Researcher: What surface does this minibinder cover on its target, a ferredoxin from Gloeobacter?

The target sequence is MDGSQPAGSVQDQMWRCIDLCLSAHHMCLATAMHRIELGGEAADLAQVRLLLDCAELCQTHANLMSRQSEFHVRVSPLCAEACNRAATACEMLKDDPQAQACAKACRLASESCEKMTYAGSALGATA

The starting binder, 74 residues long, is MDEEKIIILARILKQYLTSVDASINSVLELAKAKSKGGSDGKDDLERFLKIFKRHEEETKELIERFEKVLEKKK

Structure prediction before any mutation:
């Protein structure tokens, strides 16, 4: 316990992070689907790949946290980075409400993953 | 964008979603085993089930959407 949250809040922080990561996971896949459905220039391979990478890292991070795997601390910073990159890419799609919603979900997940990274650094020092 | 690459990517995404669905089922079965083991963490179990049931519903919805996309591309 590093004191980054009120009493009992480390567990709440983890459950919030799980929830936010799974929401970002869903939004990334839904957005990738949406871009593919639009076709043409909207179906950008590099962006769909980024969204898939973000979705995969988000689910992996959520699963590791769910079973209290010590490896979640190593995934947290990767998940945060992927979420920030996905959010940036989605924010550039200003006329796409699906992408804008995805960006918001990814920013919330990234912020939460960063908090888990900090908590994980404290745990990693004791492990 | 190369339409062939788009179809391959859509197929990969559907295959990925199938593995996600299997993962969710494993997670839900673990939660059931913990409940039968007499764990008094009912609040944690309730949160766990709420989150992962929603994840399951959303995953199945996406699988159906990708199936429709792939049918249109055939």
């Amino acid at each position: 316990m590093d004191g980054s949250q009120p009493a009992g809040s480390v567990q709440d922080q983890m459950w919030r992070c799980i929830d936010l990561c799974l929401s970002a996971h869903h939004m990334c896949l839904a957005t990738a689907m949406h871009r593919i459905e639009l076709g043409g220039e909207a179906a950008d391979l590099a962006q769909v790949r980024l969204l898939l990478d973000c979705a995969e890292l988000c689910q992996t991070h959520a699963n590791l946290m769910s079973r209290q795997s010590e490896f979640h601390v190593r995934v947290s910073p990767l998940c945060a980075e992927a979420c920030n990159r996905a959010a940036t890419a989605c924010e550039m799609l200003k006329d796409d409400p699906q992408a804008q919603a995805c960006a918001k979900a990814c920013r919330l997940a990234s912020e939460s993953c960063e908090k888990m990274t900090y908590a994980g650094s404290a745990l990693g020092a004791t492990a | 964008m190369d339409e062939e690459k788009i179809i391959i990517l859509a197929r990969i995404l559907k295959q990925y979603l199938t593995s996600v669905d299997a993962s969710i089922n494993s997670v839900l079965e673990l939660a059931k085993a913990k409940s039968k083991g007499g764990s008094d963490g009912k609040d944690d179990l309730e949160r766990f089930l709420k989150i992962f049931k929603r994840h399951e519903e959303e995953t199945k919805e996406l699988i159906e959407r990708f199936e429709k996309v792939l049918e249109k591309k055939k």

Modeller: It covers a mostly helical face, where leucines, a methionine and a tryptophan lie among histidines and acidic side chains. Two binder helices run along it. The structures and binding effects described here may be plausible, but all are computed and none is measured. Each variant is built on and compared with the best design so far, called the reference.

Researcher: What happens with arginine in place of the binder's Phe48?

Modeller: Predicted affinity falls sharply. Phe48, on the second helix, rests against the target's Trp15 and Ser66. The variant has no reliable bound structure, but a flexible, charged side chain is probably a poor substitute for that ring.

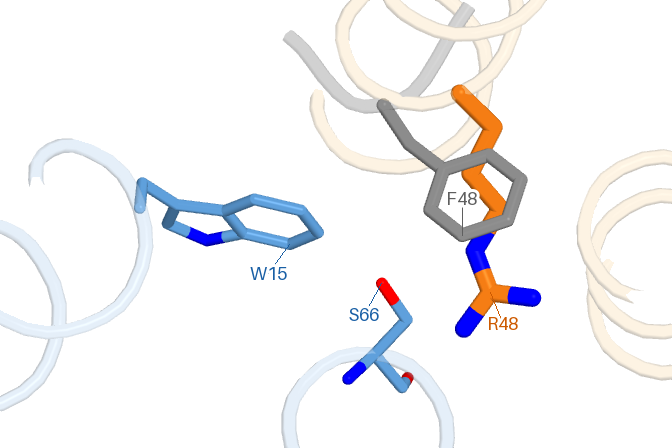
Arginine (orange) in place of Phe48 (gray), overlaid on the reference pose beside target Trp15 and Ser66 (blue). These views use one predicted model apiece and draw its polar contacts as dashes; some don't hold up in repeat predictions, and the text doesn't count them.

Researcher: And asparagine in place of Arg54, isoleucine in place of Phe66 and arginine in place of Val69?

Modeller: Together they are predicted to weaken binding. In the reference, Arg54 forms a salt bridge with target Asp19, while Phe66 and Val69 touch target Met33 and Glu37 respectively. Asparagine lacks the charge for that bridge, a possible cause, though the new contacts are uncertain.

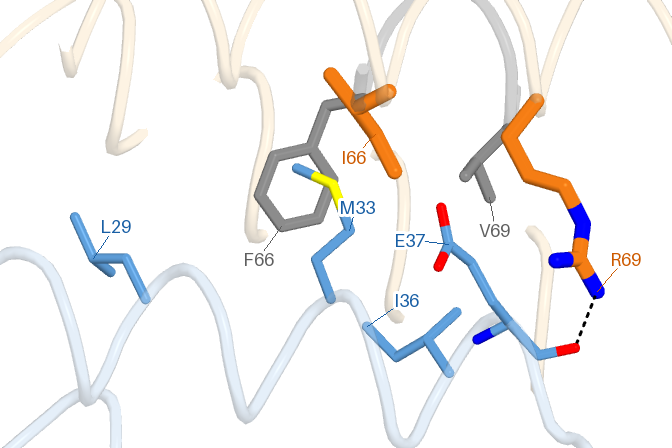
Arginine in place of Val69 and isoleucine in place of Phe66, with target Met33 and Glu37.

Researcher: What about tyrosine in place of Ile51, glutamate in place of Phe52 and asparagine in place of Glu58?

Modeller: The modelled interaction gets much weaker. Ile51 and Glu58 normally meet target Asp19 and His26, and Phe52 covers target Ile18, Leu22 and Ser66. Burying a charge on that largely nonpolar patch could be costly, but the pose is doubtful and the replacements cannot be separated.

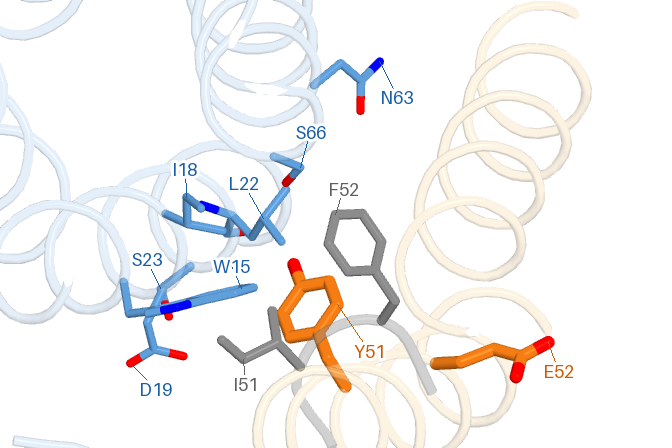
Glutamate in place of Phe52 and tyrosine in place of Ile51, with target Ile18, Asp19 and Leu22.

Researcher: How does histidine in place of Arg54 fare?

Modeller: It is predicted to be very harmful. Histidine is shorter than arginine and mostly neutral, so it probably gives up the salt bridge to target Asp19. There is no dependable pose to confirm this.

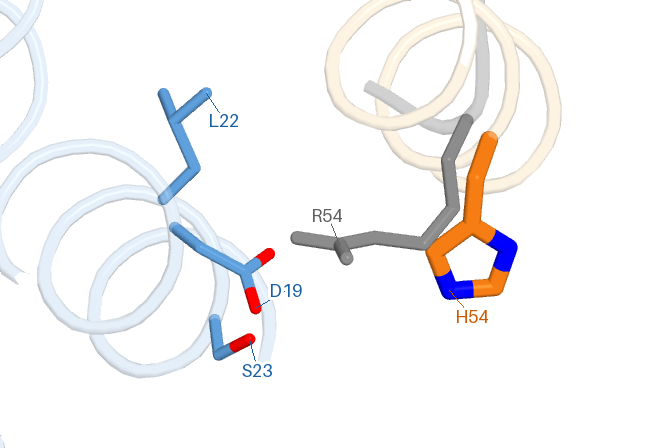
Histidine in place of Arg54, with target Asp19, Leu22 and Ser23.

Researcher: And aspartate in place of Glu58, with histidine in place of Arg65?

Modeller: Predicted affinity falls. Glu58 lies against target His26, while Arg65 stretches over target Met33 and pairs with the target's Glu37. The shorter replacements may not reach those partners, although their placement is unresolved.

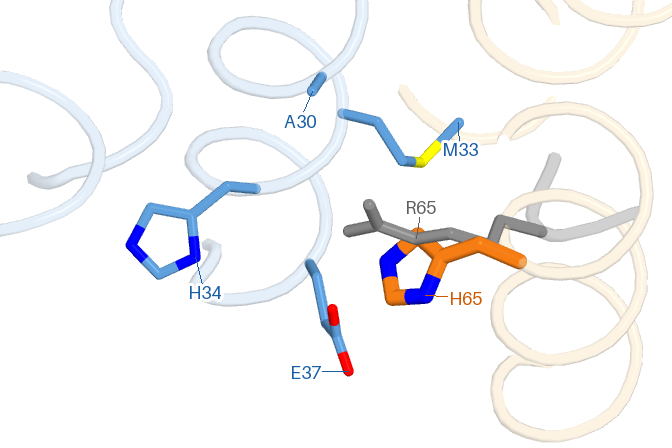
Histidine in place of Arg65, with target Met33 and Glu37.

Researcher: What does aspartate in place of Ile51 do?

Modeller: It is predicted to weaken binding greatly. Ile51 sits against target Asp19, so the replacement would bring like charges together and remove nonpolar surface. That is an inference, since the variant cannot be placed with confidence.

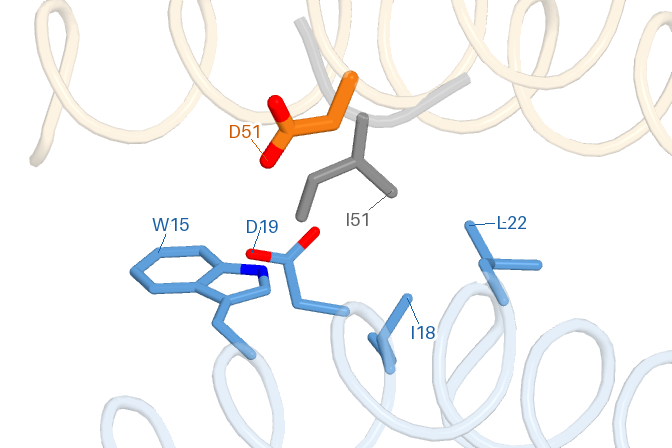
Aspartate in place of Ile51, with target Trp15 and Asp19.

Researcher: And glutamine in place of Arg65?

Modeller: Predicted affinity falls steeply. Glutamine can form hydrogen bonds but cannot keep a salt bridge with target Glu37. The charge therefore seems important, though the bound arrangement is unclear.

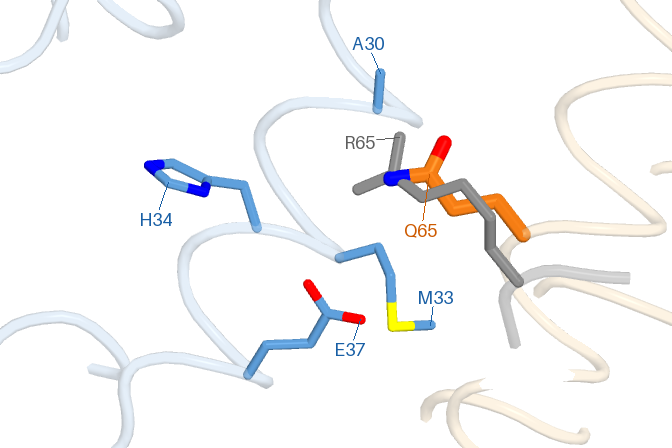
Glutamine in place of Arg65, with target Met33 and Glu37.

Researcher: What of leucine in place of Arg54, asparagine in place of Leu62 and leucine in place of Val69?

Modeller: The combination is predicted to be very harmful, and it yields no trustworthy pose. It removes the charge facing target Asp19 and adds bulk beside target Glu37. It also puts a polar amide where Leu62 nestles among the target's His26, Leu29 and Ala30. Any of these could contribute.

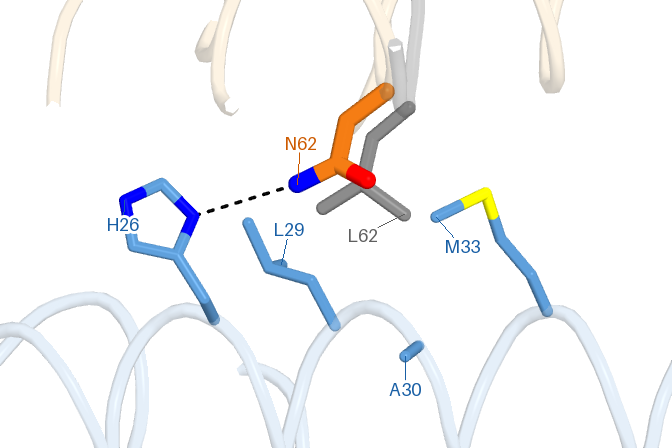
Asparagine in place of Leu62, with target His26, Leu29 and Ala30.

Researcher: How about phenylalanine in place of His55 and isoleucine in place of Val69?

Modeller: The modelled interaction gets weaker. His55 touches target Leu22 and His25 and hydrogen-bonds to target Gln59. A phenylalanine ring cannot make that bond, which may matter, but the geometry is uncertain and the larger residue beside target Glu37 could share the blame.

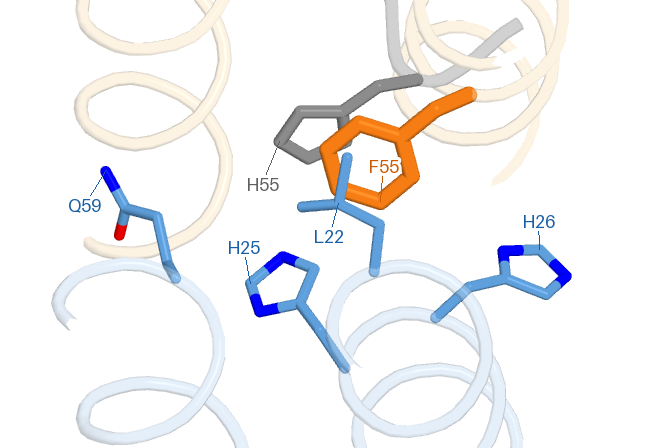
Phenylalanine in place of His55, with target Leu22, His25 and Gln59.

Researcher: And phenylalanine in place of Asp44, with isoleucine in place of Arg65?

Modeller: These are predicted to weaken binding substantially. Asp44 borders target Trp15, and no reliable structure shows whether a ring fits there. Isoleucine cannot form the salt bridge to target Glu37, a likely cost given the result with glutamine.

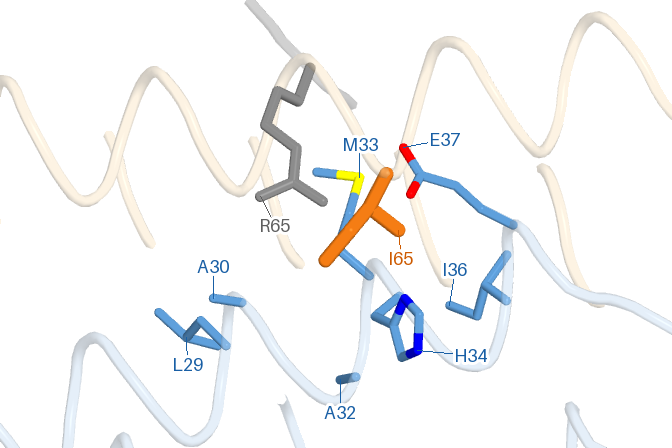
Isoleucine in place of Arg65, overlaid on the reference pose beside target Met33 and Glu37.

Researcher: What about tryptophan in place of Phe52 and valine in place of Phe66?

Modeller: Predicted affinity rises, and this variant becomes the reference. Trp52 keeps contact with target Leu22 and Ser66, exchanges target Ile18 for Ala62, and adds a hydrogen bond to that serine. Val66 still touches target Met33. The binder's first helix also adjusts: Lys5 bonds to the backbone of target Ala43, for instance, as Ile6 leaves that residue. A large ring with an NH donor plausibly suits a nonpolar patch edged by serine, but neither replacement can take sole credit.

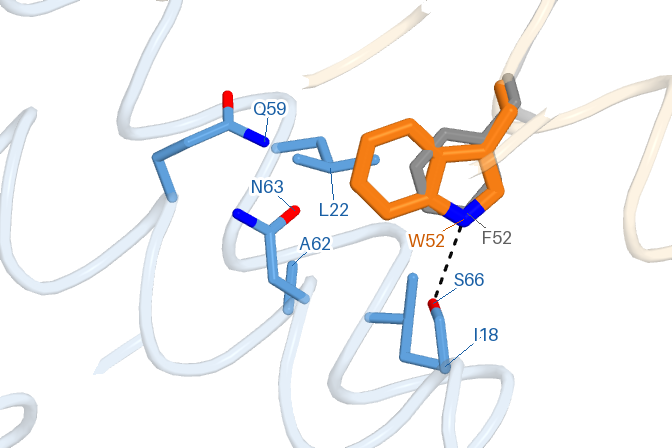
Tryptophan in place of Phe52, with target Leu22, Ala62 and Ser66.

Researcher: And glycine in place of Ala10, valine in place of Ile51 and tyrosine in place of Leu62?

Modeller: The modelled interaction gets far weaker, with no convincing pose. Ala10 only grazes target Ile36, but glycine may loosen the first helix. Valine offers less surface to target Asp19, and tyrosine may crowd the site around target Leu29 and Ala30.

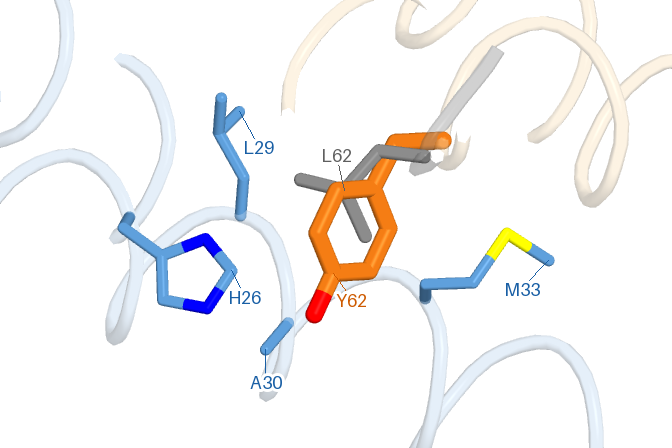
Tyrosine in place of Leu62, with target His26, Leu29 and Ala30.

Researcher: What follows from phenylalanine in place of Leu9 and tyrosine in place of Phe48?

Modeller: Predicted affinity falls a long way. Leu9 touches target Ile36 and Ala43, whereas Phe9 meets target Ile36, Val48 and Leu52. Tyr48 retains target Trp15 but loses Ser66. The binder's Lys5 and Tyr16 also lose hydrogen bonds to the target backbone, suggesting that the extra bulk disturbs how the helices sit.

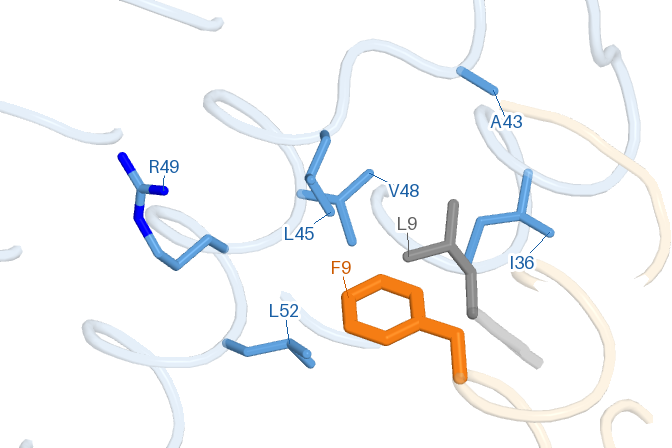
Phenylalanine in place of Leu9, with target Ile36, Val48 and Leu52.

Researcher: And threonine in place of Phe48, with tryptophan in place of Ile51?

Modeller: The pair is predicted to be harmful. Trp51 spreads from target Asp19 onto Trp15 and Ile18, but Thr48 only brushes target Trp15 and leaves Ser66. Among other shifts, the binder's Arg47 loses its salt bridge to target Asp12. The new ring apparently cannot make up for these losses.

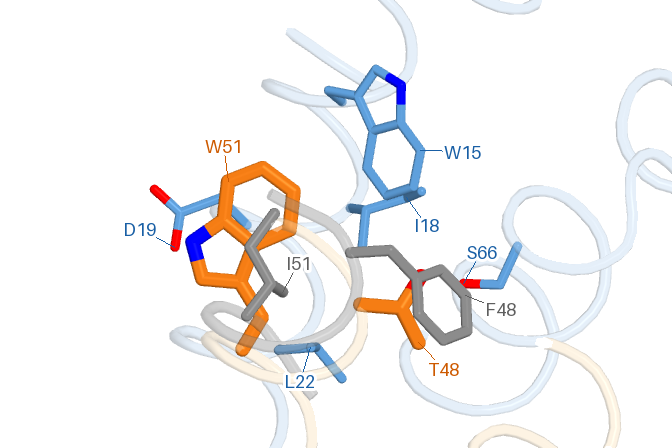
Tryptophan in place of Ile51 and threonine in place of Phe48, with target Trp15, Ile18 and Asp19.

Researcher: How about isoleucine in place of Leu13, tyrosine in place of Leu30 and arginine in place of Lys73?

Modeller: They are predicted to strengthen binding, and all three pass into the reference. On the first helix, Ile13 keeps target Met33 and trades Leu29 for Ala32 and Ile36. Tyr30 touches target Arg67, as the leucine does, and neither side chain at binder position 73 has a lasting partner. Isoleucine's branching may suit that nonpolar stretch, but its effect is not isolated.

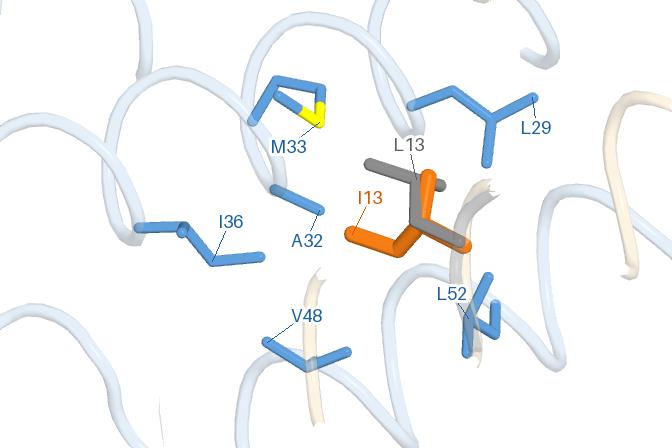
Isoleucine in place of Leu13, with target Leu29, Ala32, Met33 and Ile36.

Researcher: What of leucine in place of Ile6, methionine in place of Ile13 and lysine in place of Ile51?

Modeller: Predicted affinity falls sharply. Leu6 firms up faint contacts with target Ile36 and Gly39, Met13 exchanges target Ile36 for Leu29 and Leu52, and Lys51 forms a salt bridge with target Asp19. The bridge from Arg47 to target Asp12 disappears, but the contacts do not readily explain so large a drop.

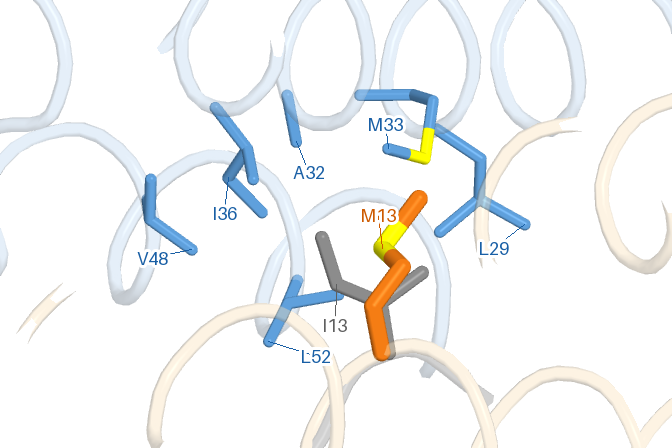
Methionine in place of Ile13, with target Leu29, Met33 and Leu52.

Researcher: And isoleucine in place of Leu62, with glutamine in place of Arg65?

Modeller: The modelled interaction gets weaker. Ile62 holds target His26 and Leu29 but misses Ala30. Gln65 stays on target Met33, while the salt bridge to target Glu37 becomes a hydrogen bond. This fits a preference for positive charge there, although both replacements may contribute.

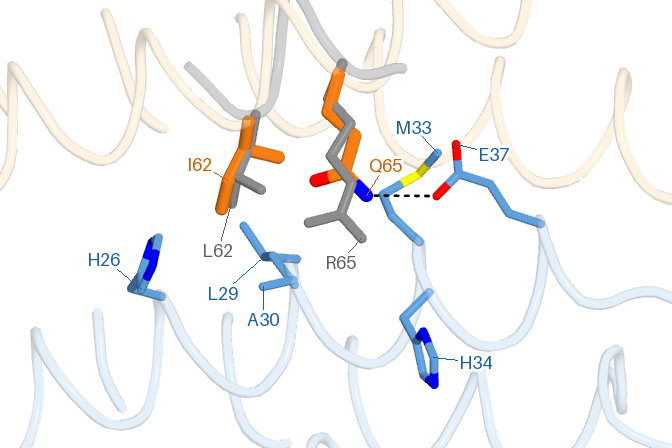
Glutamine in place of Arg65 and isoleucine in place of Leu62, with target Ala30, Met33 and Glu37.

Researcher: What does valine in place of Leu9 do?

Modeller: It is predicted to be helpful and joins the reference. Leu9 lies against target Ile36, Ala43, Leu45 and Val48, a patch that valine only skims. The binder's Met1 gains backbone-to-backbone hydrogen bonds with target Gly40 and Ala43, while Lys5 releases that alanine and Ile13 leaves target Ala32. The smaller side chain may let the binder's tip settle against this target loop.

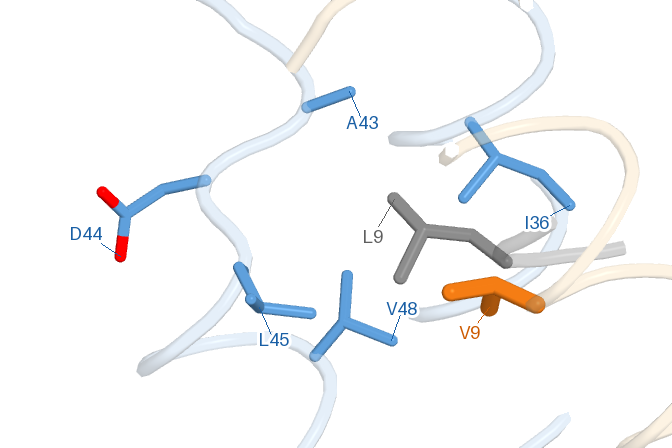
Valine in place of Leu9, with target Ile36, Ala43, Leu45 and Val48.

Researcher: And phenylalanine in place of Ile6, tyrosine in place of His55 and leucine in place of Glu58?

Modeller: These are predicted to weaken binding greatly. Phe6 shifts from target Ala43 to Met33, Ile36 and Glu37, and the binder's Met1 loses its backbone bonds to the loop. Tyr55 hydrogen-bonds to target Asp19 instead of Gln59, while Leu58 stays on target His26. The larger rings seem to find new partners at the expense of more useful ones.

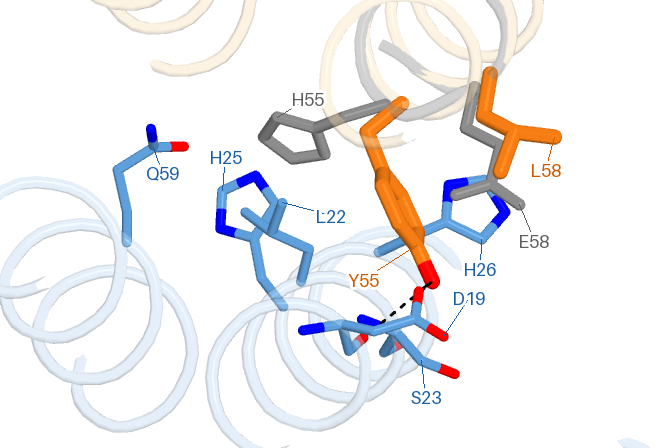
Tyrosine in place of His55 and leucine in place of Glu58, with target Asp19, His26 and Gln59.

Researcher: Which design is best overall?

Modeller: It is the one carrying Val9, Ile13, Tyr30, Trp52, Val66 and Arg73. Its predicted affinity is far above that of the starting binder, and its interface is modelled with confidence.

Its sequence is MDEEKIIIVARIIKQYLTSVDASINSVLEYAKAKSKGGSDGKDDLERFLKIWKRHEEETKELIERVEKVLEKRK

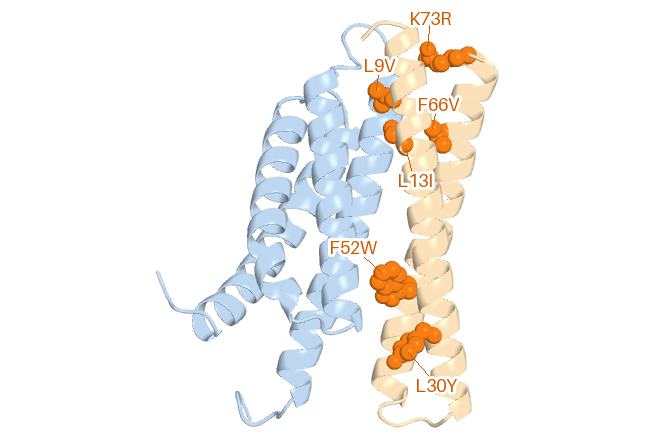
The whole final complex, with the target pale blue, the binder pale orange and side chains that differ from the start as orange spheres.

Researcher: So what does this target want from a binder?

Modeller: The predictions favor a second helix that combines nonpolar contact with positive charges opposite the target's acids: Arg47, Arg54 and Arg65 facing target Asp12, Asp19 and Glu37. Single replacements support Arg54 and Arg65 most directly, along with aromatic Phe48 beside target Trp15 and nonpolar Ile51 beside target Asp19. Combined replacements suggest keeping the hydrogen-bonding rings of Trp52 and His55 near target Ser66 and Gln59, and Leu62 against target Leu29 and Ala30.

Along the first helix, they favor compact aliphatic residues at positions 6, 9 and 13, with Tyr16 and Val20 against target His25 and room for Met1 to reach the target loop. They argue against neutralizing Arg54 or Arg65, putting charges at binder positions 48, 51 or 52, and, less certainly, placing bulky rings at 6 or 9.